The target is a Mov34/MPN/PAD-1 family protein from the bacterium Kordiimonas, and the chain shown may be only one domain of it. The binder is a nanobody, a single antibody domain that meets its target mainly through three loops: CDR1, CDR2 and CDR3. Both chains are numbered straight along the sequences shown, not by an antibody scheme.

Target sequence: MARVTIASGLIERLEEHARLWLPKEGCGLLLGNLRGPVTEVVDIAFSGNVTAQDPRKTFEIDPSLIIRLQKEARAGGLQIVGVWHSHPSGVAEPSETDKARSEVAGWVWIITGIQADICTTNAFLVSENDPHSFLPLSDI

Starting nanobody: EVKLVESGGGLVQPGGSLRLSCAASGSISRIYLMGWYRQTPGKQRDLVADIRLDGITDYGDSVKGRFTISRDNTKNTVYLQMNSLKPEDTAVYYCYGLGSFIREYWGQGTQVTVSS

Predicted structure:
């Protein structure tokens, strides 16, 4: 069974960043290692939200960050293992838009719902067999 | 679904030139980066050159000054002009594309052989 570990203190960093971006969605790329069936999430690279759509309801990762991190991973750095973003609605679940946009099987999605100073953060694993199917993960 | 199709490989003498092309087809959303990697047996794929949608280029150190990458965004096609070829340029050359949401695309590869 696939497992995911999340570095200590990472969730707190994500929630702090989500607050800074209100009323817009915050976003970033999860960095880590793939060790057999285990995905180790060890860091976050925060991105500006460069969406051309309503940034309160959608996000887009800056392509410059994507290009840099992918080149660093090829040179032996941490791998891009997933994506983080926040929902100012407070709902820490993938939206239908999130599900439709997901294209990378085996990625980890971490979603922070934030409303009225209350944060809820959940993690999901994208199915190896269906890149639009999200499997909820237990808290780490 | 994006498909990358390479052409232009082959056998050439040292000092010669080749021009590779790669066309992207299919459901074409923005492809933020297109380029070329090369691989010799037992090694990882090394960057040869890439070019962003906005025209910014990057080159591997061993090909700077000899290779030129260019891109026709209206045709979703990238070209690699390879001049002053050396035996150490012998490799399989793979077209590479990076699309939205970190989707990577690879061509099937084309062999370039530089042989005296």
């Amino acid at each position: 069974m696939a497992r995911v570990t999340i570095a200590s203190g990472l969730i707190e960093r994500l929630e702090e960043h989500a607050r800074l971006w209100l009323p817009k969605e915050g976003c970033g790329l999860l960095l880590g290692n793939l060790r057999g069936p285990v995905t180790e999430v060890v860091d976050i690279a925060f991105s500006g939200n460069v969406t051309a759509q309503d940034p309160r309801k959608t996000f887009e990762i800056d392509p410059s960050l994507i290009i840099r991190l992918q080149k660093e991973a090829r040179a032996g750095g941490l791998q891009i293992v997933g994506v983080w973003h926040s929902h100012p609605s407070g709902v820490a679940e993938p939206s239908e838009t999130d599900k439709a946009r997901s294209e990378v099987a085996g990625w980890v999605w971490i979603i922070t719902g934030i409303q009225a100073d209350i944060c809820t953060t959940n993690a999901f694993l994208v199915s190896e067999n269906d890149p639009h199917s999200f499997l909820p993960l237990s808290d780490i | 679904e994006v498909k990358l199709v390479e052409s232009g490989g082959g056998l050439v003498q040292p000092g010669g030139s080749l021009r590779l092309s790669c066309a992207a087809s299919g459901s074409i959303s923005r492809i933020y980066l297109m380029g070329w990697y090369r691989q010799t047996p037992g090694k990882q794929r090394d960057l040869v050159a890439d070019i962003r949608l906005d025209g910014i280029t990057d080159y591997g150190d061993s090909v700077k000054g000899r290779f030129t990458i260019s891109r026709d965004n209206t045709k979703n096609t990238v070209y690699l002009q390879m001049n002053s070829l050396k035996p150490e340029d012998t490799a399989v050359y793979y077209c590479y594309g990076l699309g939205s949401f970190i989707r990577e695309y690879w061509g099937q590869g084309t062999q370039v052989t530089v042989s005296s």

The starting design sits across a helix of the target. On that helix, I66 and I67 offer a greasy surface, while Q70, K71 and R74 offer polar and positively charged groups. The binder's D50 and D58, both in CDR2, form salt bridges with the target's K71, and R52 between them packs against I67. From CDR1, Y32 hydrogen-bonds to the target's E60 and L33 rests on I67. CDR3 does the rest: L98 covers I66 and I67, F101 lies against F59, R101 and W109, I102 fills a pocket lined by L29, I66, I80 and W107, and E104 pairs with R74 and hydrogen-bonds to Q70.

Every statement about binding here is read from computed structures; nothing was measured. Each mutant is compared with the current lead, the best design so far, which at first is the starting design.

## Mutant 1: D58Y

In the D58Y mutant, the bond with the target is predicted to be weaker than in the current lead. D58 sits in CDR2 and forms a salt bridge with the target's K71. With tyrosine there, the model gives no binding pose it can trust, so new contacts can't be read. A likely reason is charge: tyrosine is neutral and can't replace aspartate's salt bridge to a lysine. The edit is dropped.

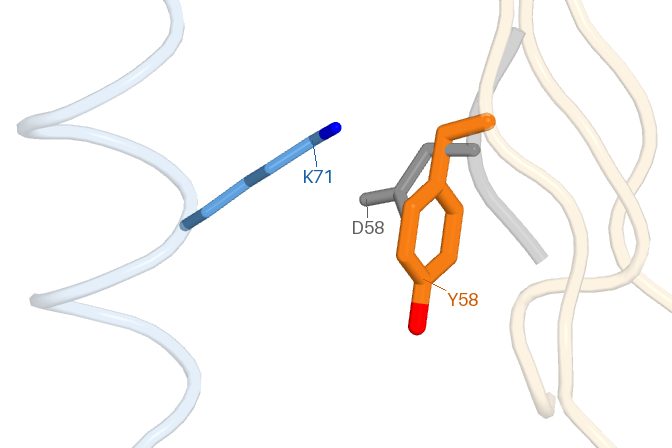
D58Y beside the target's K71, with the old side chain in gray, the new one in orange and the target's residues in blue. Throughout, dashed lines are the polar contacts of just the one model drawn; a bond that most other predictions lack is treated as absent in the text.

## Mutant 2: D50Y

D50Y is worth a look, because it is predicted to impair binding to the target badly. D50 is the other CDR2 aspartate that pairs with the target's K71. Here too the pose is lost. The same inference applies: an acid facing a lysine has been exchanged for a bulky neutral ring. The predicted drop is larger than for D58Y, though without a reliable pose the contacts don't say why. The lead stays as it was.

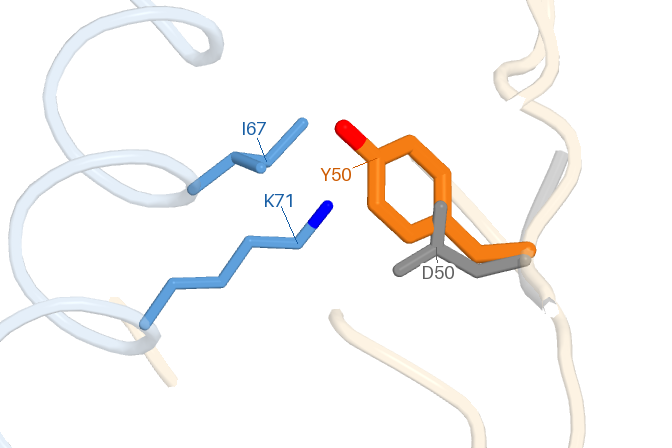
D50Y near the target's I67 and K71, with the mutant laid onto the earlier design's pose.

## Mutant 3: F101L

Set against the current lead, F101L is predicted to bind better. Residue 101 lies in CDR3, and both the old phenylalanine and the new leucine pack against the target's F59, R101 and W109. Because the listed contacts are the same, they don't explain the gain. What can be said is that this patch accepts a smaller, non-aromatic greasy side chain. F101L is carried forward and becomes the current lead.

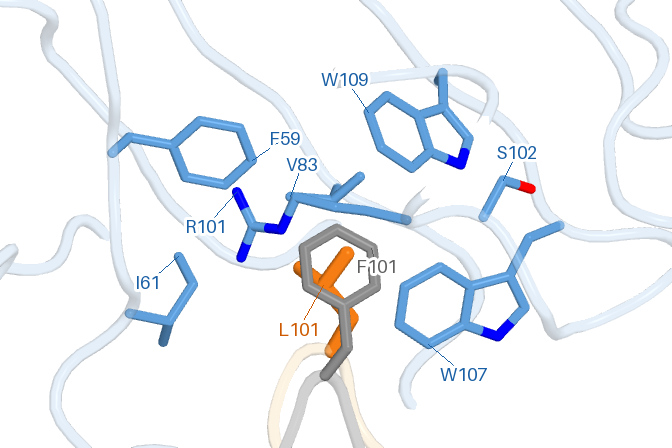
F101L among the target's F59, I61, V83, R101, S102, W107 and W109.

## Mutant 4: L33Y/S100R/L101V

In the L33Y/S100R/L101V mutant, the bond with the target is predicted to be far weaker than in the current lead. In the lead, L33 of CDR1 packs on the target's I67, S100 of CDR3 only grazes E60 and R101, and L101 packs on F59, R101 and W109. None of the three new side chains can be placed with confidence. Since the edits came together, the loss can't be pinned on any one of them. All three are dropped.

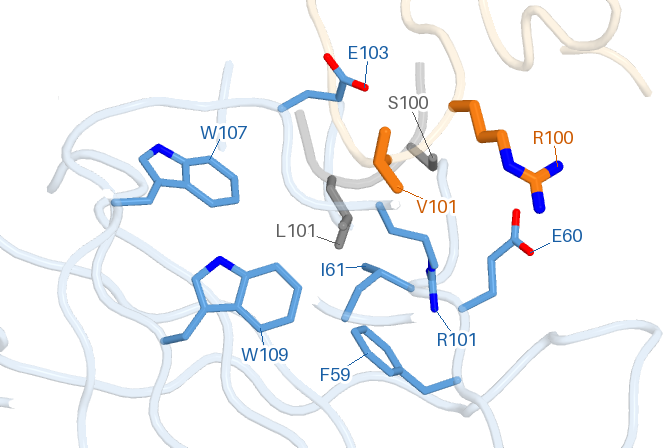
L101V and S100R near the target's F59, E60, I61, R101, E103, W107 and W109.

## Mutant 5: L101V

L101V is worth a look, because it is predicted to impair binding to the target. This time the CDR3 edit stands alone. L101 packs on the target's F59, R101 and W109; V101 gives up all three and touches E103 instead. Elsewhere, the binder's Y37 gains packing on R74, which evidently doesn't make up for the loss. The likely reason is size: valine is shorter than leucine and covers less of the greasy patch. The lead keeps L101.

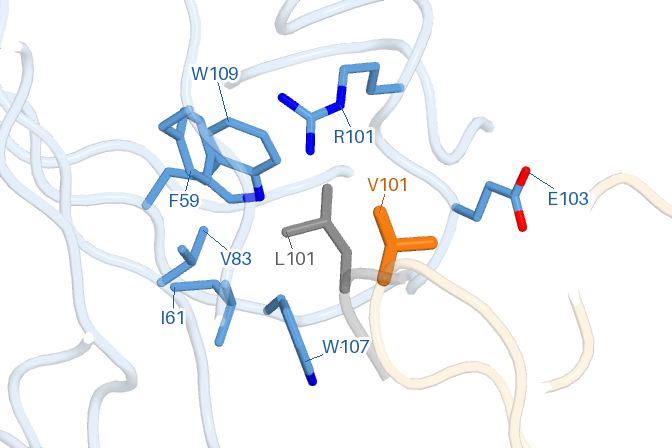
L101V near the target's F59, I61, V83, R101, E103, W107 and W109.

## Mutant 6: I28S

Scored against the current lead, I28S comes out as equivalent in predicted binding. Residue 28 is in CDR1, but neither the isoleucine nor the serine keeps a steady contact with the target. That fits the result: a change from greasy to polar matters little to binding where the side chain meets nothing. The edit isn't carried forward.

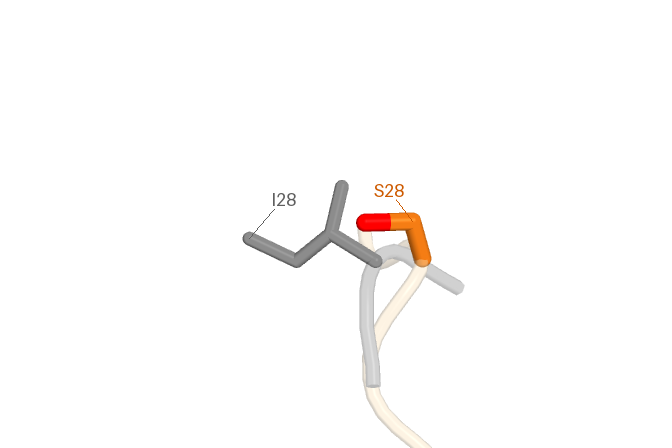
I28S in CDR1, with no target residue close enough to be drawn.

## Mutant 7: L33F

In the L33F mutant, the bond with the target is predicted to be much weaker than in the current lead. L33 sits in CDR1 and packs on the target's I67. Phenylalanine is also greasy, yet the model can no longer settle on a pose. Size is the plausible culprit, since the aromatic ring is bulkier than leucine and may not fit in the same space. L33 stays.

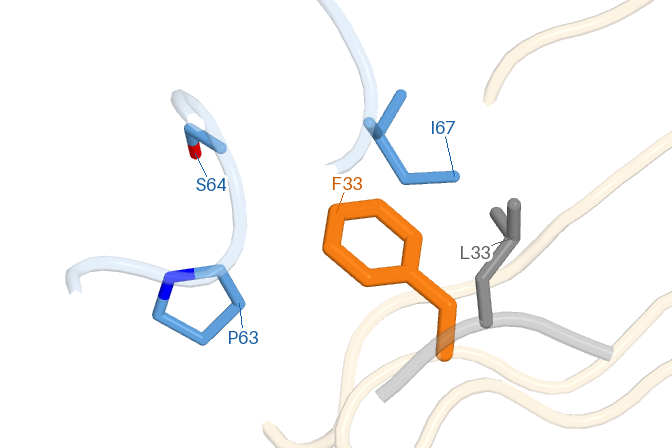
L33F near the target's P63, S64 and I67.

## Mutant 8: I102L

I102L is worth a look, because it isn't predicted to move binding to the target. In CDR3, I102 packs on the target's I66, I80 and W107. L102 keeps those and adds L29 and Q70, while the neighboring S100 picks up hydrogen bonds to E60 and R101. So the list of contacts grows with no predicted benefit, and the contacts don't explain why. It is a useful warning against judging a mutant by counting. The lead is unchanged.

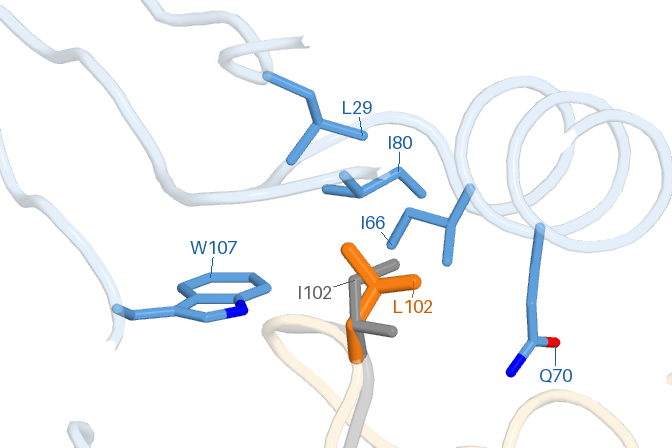
I102L among the target's L29, I66, Q70, I80 and W107.

## Mutant 9: S100R/L101Q/I102T

Set against the current lead, S100R/L101Q/I102T is predicted to bind better. All three edits are neighbors in CDR3. S100 had little contact; R100 forms salt bridges with the target's E60 and E103, despite lying close to the like-charged R101. L101 packed on F59, R101 and W109; Q101 instead hydrogen-bonds through its side chain to the target's backbone at R101 and E103, and packs on S102 and W107. T102 touches the same I66, I80 and W107 as I102 did.

There are side effects too. The binder's Y37 now packs on R74 and its E104 on Q70, but its R103 loses its salt bridge and packing with the target's E103. The new charge pairing and hydrogen bonds plausibly help, but this mutant alone can't divide the credit. All three edits are carried forward into the new current lead.

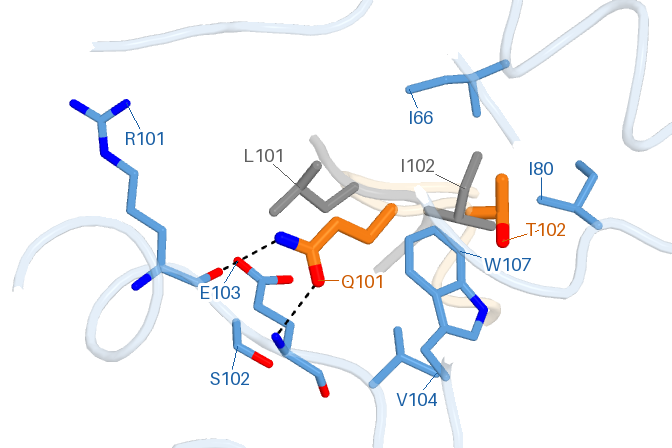
L101Q and I102T near the target's I66, I80, R101, S102, E103, V104 and W107.

## Mutant 10: L98F

In the L98F mutant, the bond with the target is predicted to be far weaker than in the current lead. L98 in CDR3 packs on the target's I66, I67 and Q70, along the helix. With phenylalanine the pose falls apart. The ring is still greasy, so bulk is the likelier problem than polarity. L98 stays.

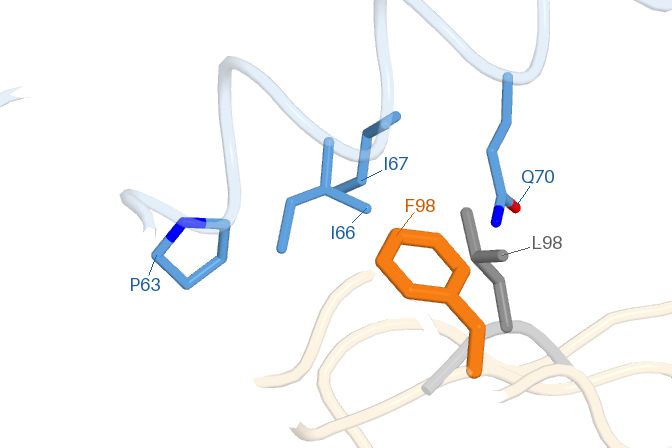
L98F against the target's P63, I66, I67 and Q70.

## Mutant 11: Q101L

Q101L is worth a look, because it is predicted to impair binding to the target. It puts leucine back at 101 while keeping R100 and T102. Q101's hydrogen bonds to the target's backbone at R101 and E103 disappear, and L101 packs on F59, W107 and W109 instead. The binder's R103 regains its contacts with the target's E103, while R100 loses its salt bridge there. The likely reason is polarity: leucine can't make glutamine's hydrogen bonds. This single edit supports glutamine over leucine in the present setting, and Q101 stays.

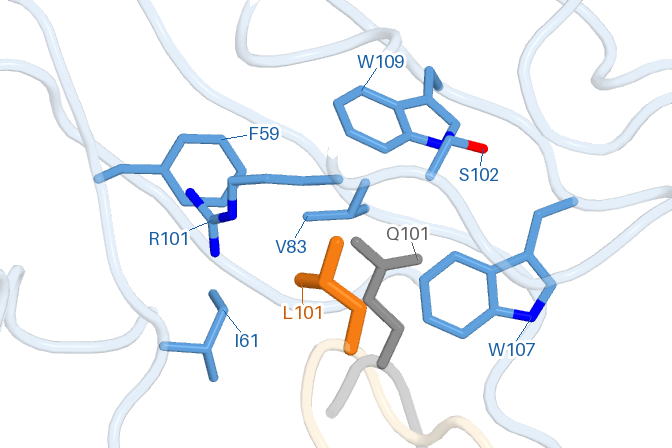
Q101L near the target's F59, I61, V83, R101, S102, W107 and W109.

## Mutant 12: E104L

Set against the current lead, E104L is predicted to bind far worse. E104 in CDR3 forms a salt bridge with the target's R74, and it both hydrogen-bonds to and packs on Q70. With leucine, no dependable pose remains. Leucine is close to glutamate in size but has no charge to offer an arginine, which probably accounts for the loss. E104 is kept.

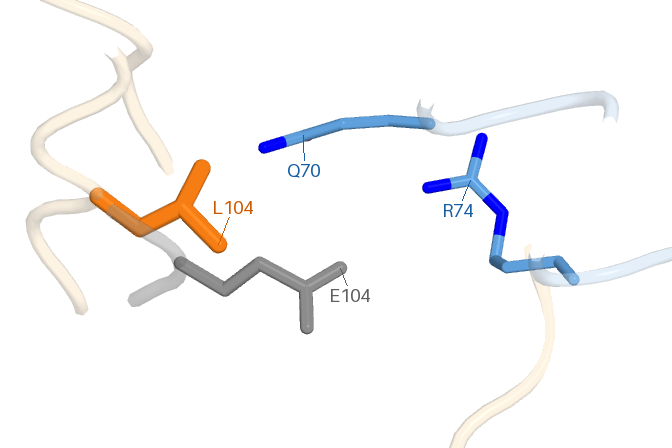
E104L facing the target's Q70 and R74.

## Mutant 13: R52M/Q101A/T102I

In the R52M/Q101A/T102I mutant, the bond with the target is predicted to be far weaker than in the current lead. In CDR2, R52 hydrogen-bonds to the target's S64 and packs on I67. In CDR3, Q101 bonds to the backbone at R101 and E103, and T102 packs on I66, I80 and W107. None of the replacements can be placed reliably. Methionine and alanine can't make the polar bonds they displace, which may contribute, but the three edits can't be separated. None is carried forward.

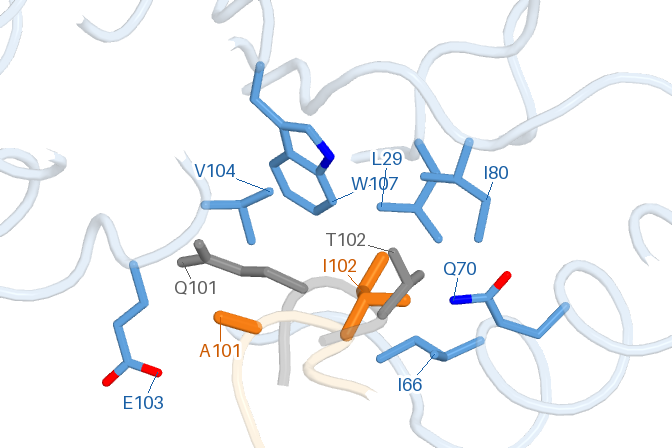
T102I and Q101A near the target's L29, I66, Q70, I80, E103, V104 and W107.

## Mutant 14: L33D

L33D is worth a look, because it is predicted to impair binding to the target severely. Unlike L33F, it leaves a readable pose, and D33 in CDR1 still packs on the target's I67. Losses appear elsewhere: the binder's Y32 leaves I66, L98 leaves Q70, and Q101 loses its hydrogen bond to the backbone of R101. A charged side chain is probably a poor partner for greasy I67. L33 stays.

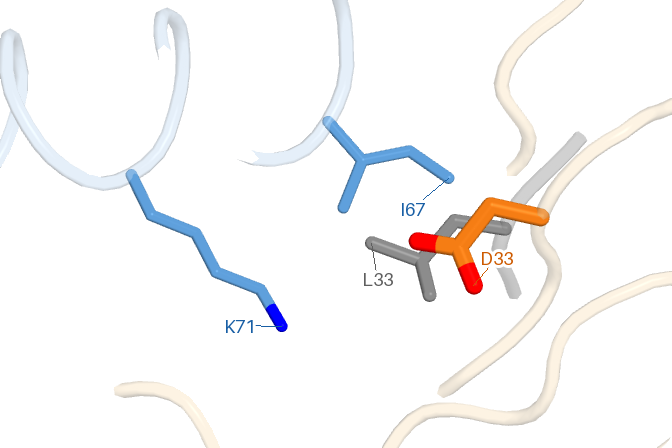
L33D near the target's I67 and K71.

## Mutant 15: R52Y

Set against the current lead, R52Y is predicted to bind far worse. Y52 in CDR2 keeps the packing on the target's I67 and adds K71, but the hydrogen bond from R52 to S64 is gone. The surroundings shift as well. The binder's Y32 trades its hydrogen bond to E60 for packing on I67, L33 leaves I67, and Y37 leaves R74. D50 gains a salt bridge with R74, and R103 gains packing on E103. Tyrosine's different size and lack of charge may upset the fit around it. R52 is kept.

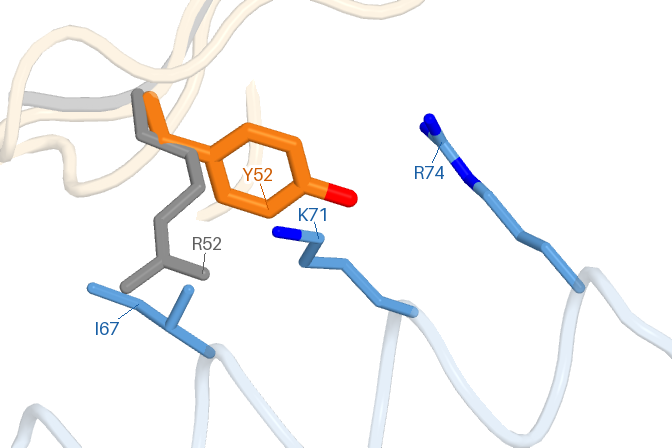
R52Y near the target's I67, K71 and R74, with the old binder laid onto the new pose.

## Mutant 16: T102A

In the T102A mutant, the bond with the target is predicted to be stronger than in the current lead. T102 in CDR3 packs on the target's I66, I80 and W107; A102 keeps only I80. Fewer contacts with better predicted binding is a result the contact list doesn't explain. It does show that the model tolerates a small side chain here. T102A is carried forward.

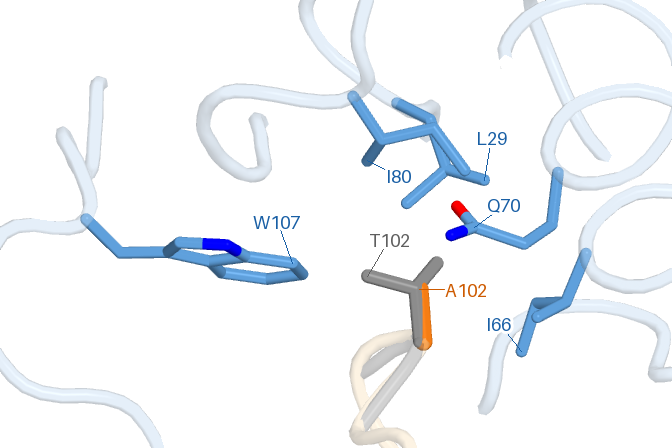
T102A near the target's L29, I66, Q70, I80 and W107.

## The overall best

The last lead is the overall best. It differs from the starting design by S100R/F101Q/I102A, and its binding is predicted to be far stronger, with a confidently modelled interface.

Final nanobody: EVKLVESGGGLVQPGGSLRLSCAASGSISRIYLMGWYRQTPGKQRDLVADIRLDGITDYGDSVKGRFTISRDNTKNTVYLQMNSLKPEDTAVYYCYGLGRQAREYWGQGTQVTVSS

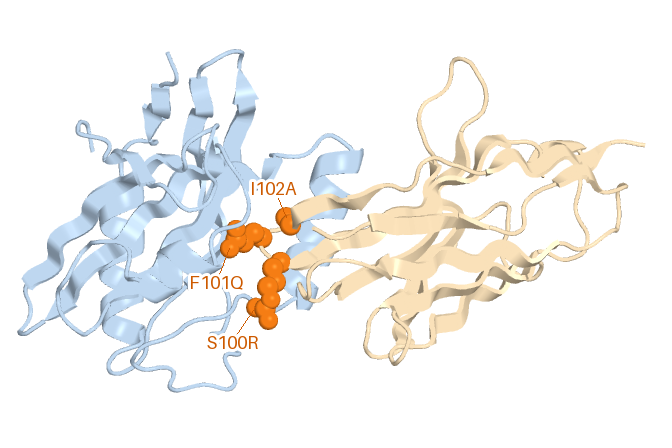
The whole final complex, with the target in pale blue, the binder in pale orange and the side chains that differ from the start as orange spheres.

## What this target wants from a binder

The predictions favor acids facing the target's positively charged helix. D50 and D58 both pair with K71, and E104 pairs with R74 while also bonding to Q70. Each was replaced on its own by a neutral residue, and each time predicted binding fell. Keep the negative charge at all three.

Over the greasy part of the helix, the predictions favor leucine. L33 covers I67, and L98 covers I66, I67 and Q70. Phenylalanine fails at both, and aspartate fails at 33, so avoid extra bulk at either and charge at 33. R52, beside them, also looks worth keeping. Tyrosine fails there even though it still packs on I67, and methionine fails as part of a triple. The hydrogen bond from R52 to S64 isn't seen in the final design, so it may not be what matters.

The tip of CDR3 is where the predicted gains arise. At 101, leucine is favored over phenylalanine and over the shorter valine. Once R100 and T102 are present, glutamine is favored over leucine, probably because it can bond to the target's backbone. Alanine there appears only in a failed triple, so it remains unsettled. At 100, arginine can pair with the target's E60, but it was never tested alone, so its share of the gain is unknown. At 102, leucine does no better than isoleucine, and alanine is favored over threonine, so a small side chain is the one to start from.

Position 28 has no steady contact with the target, so changes there are expected to matter little. Above all, don't rank designs by the length of their contact lists: I102L gained contacts without a predicted benefit, and T102A lost some and still came out ahead.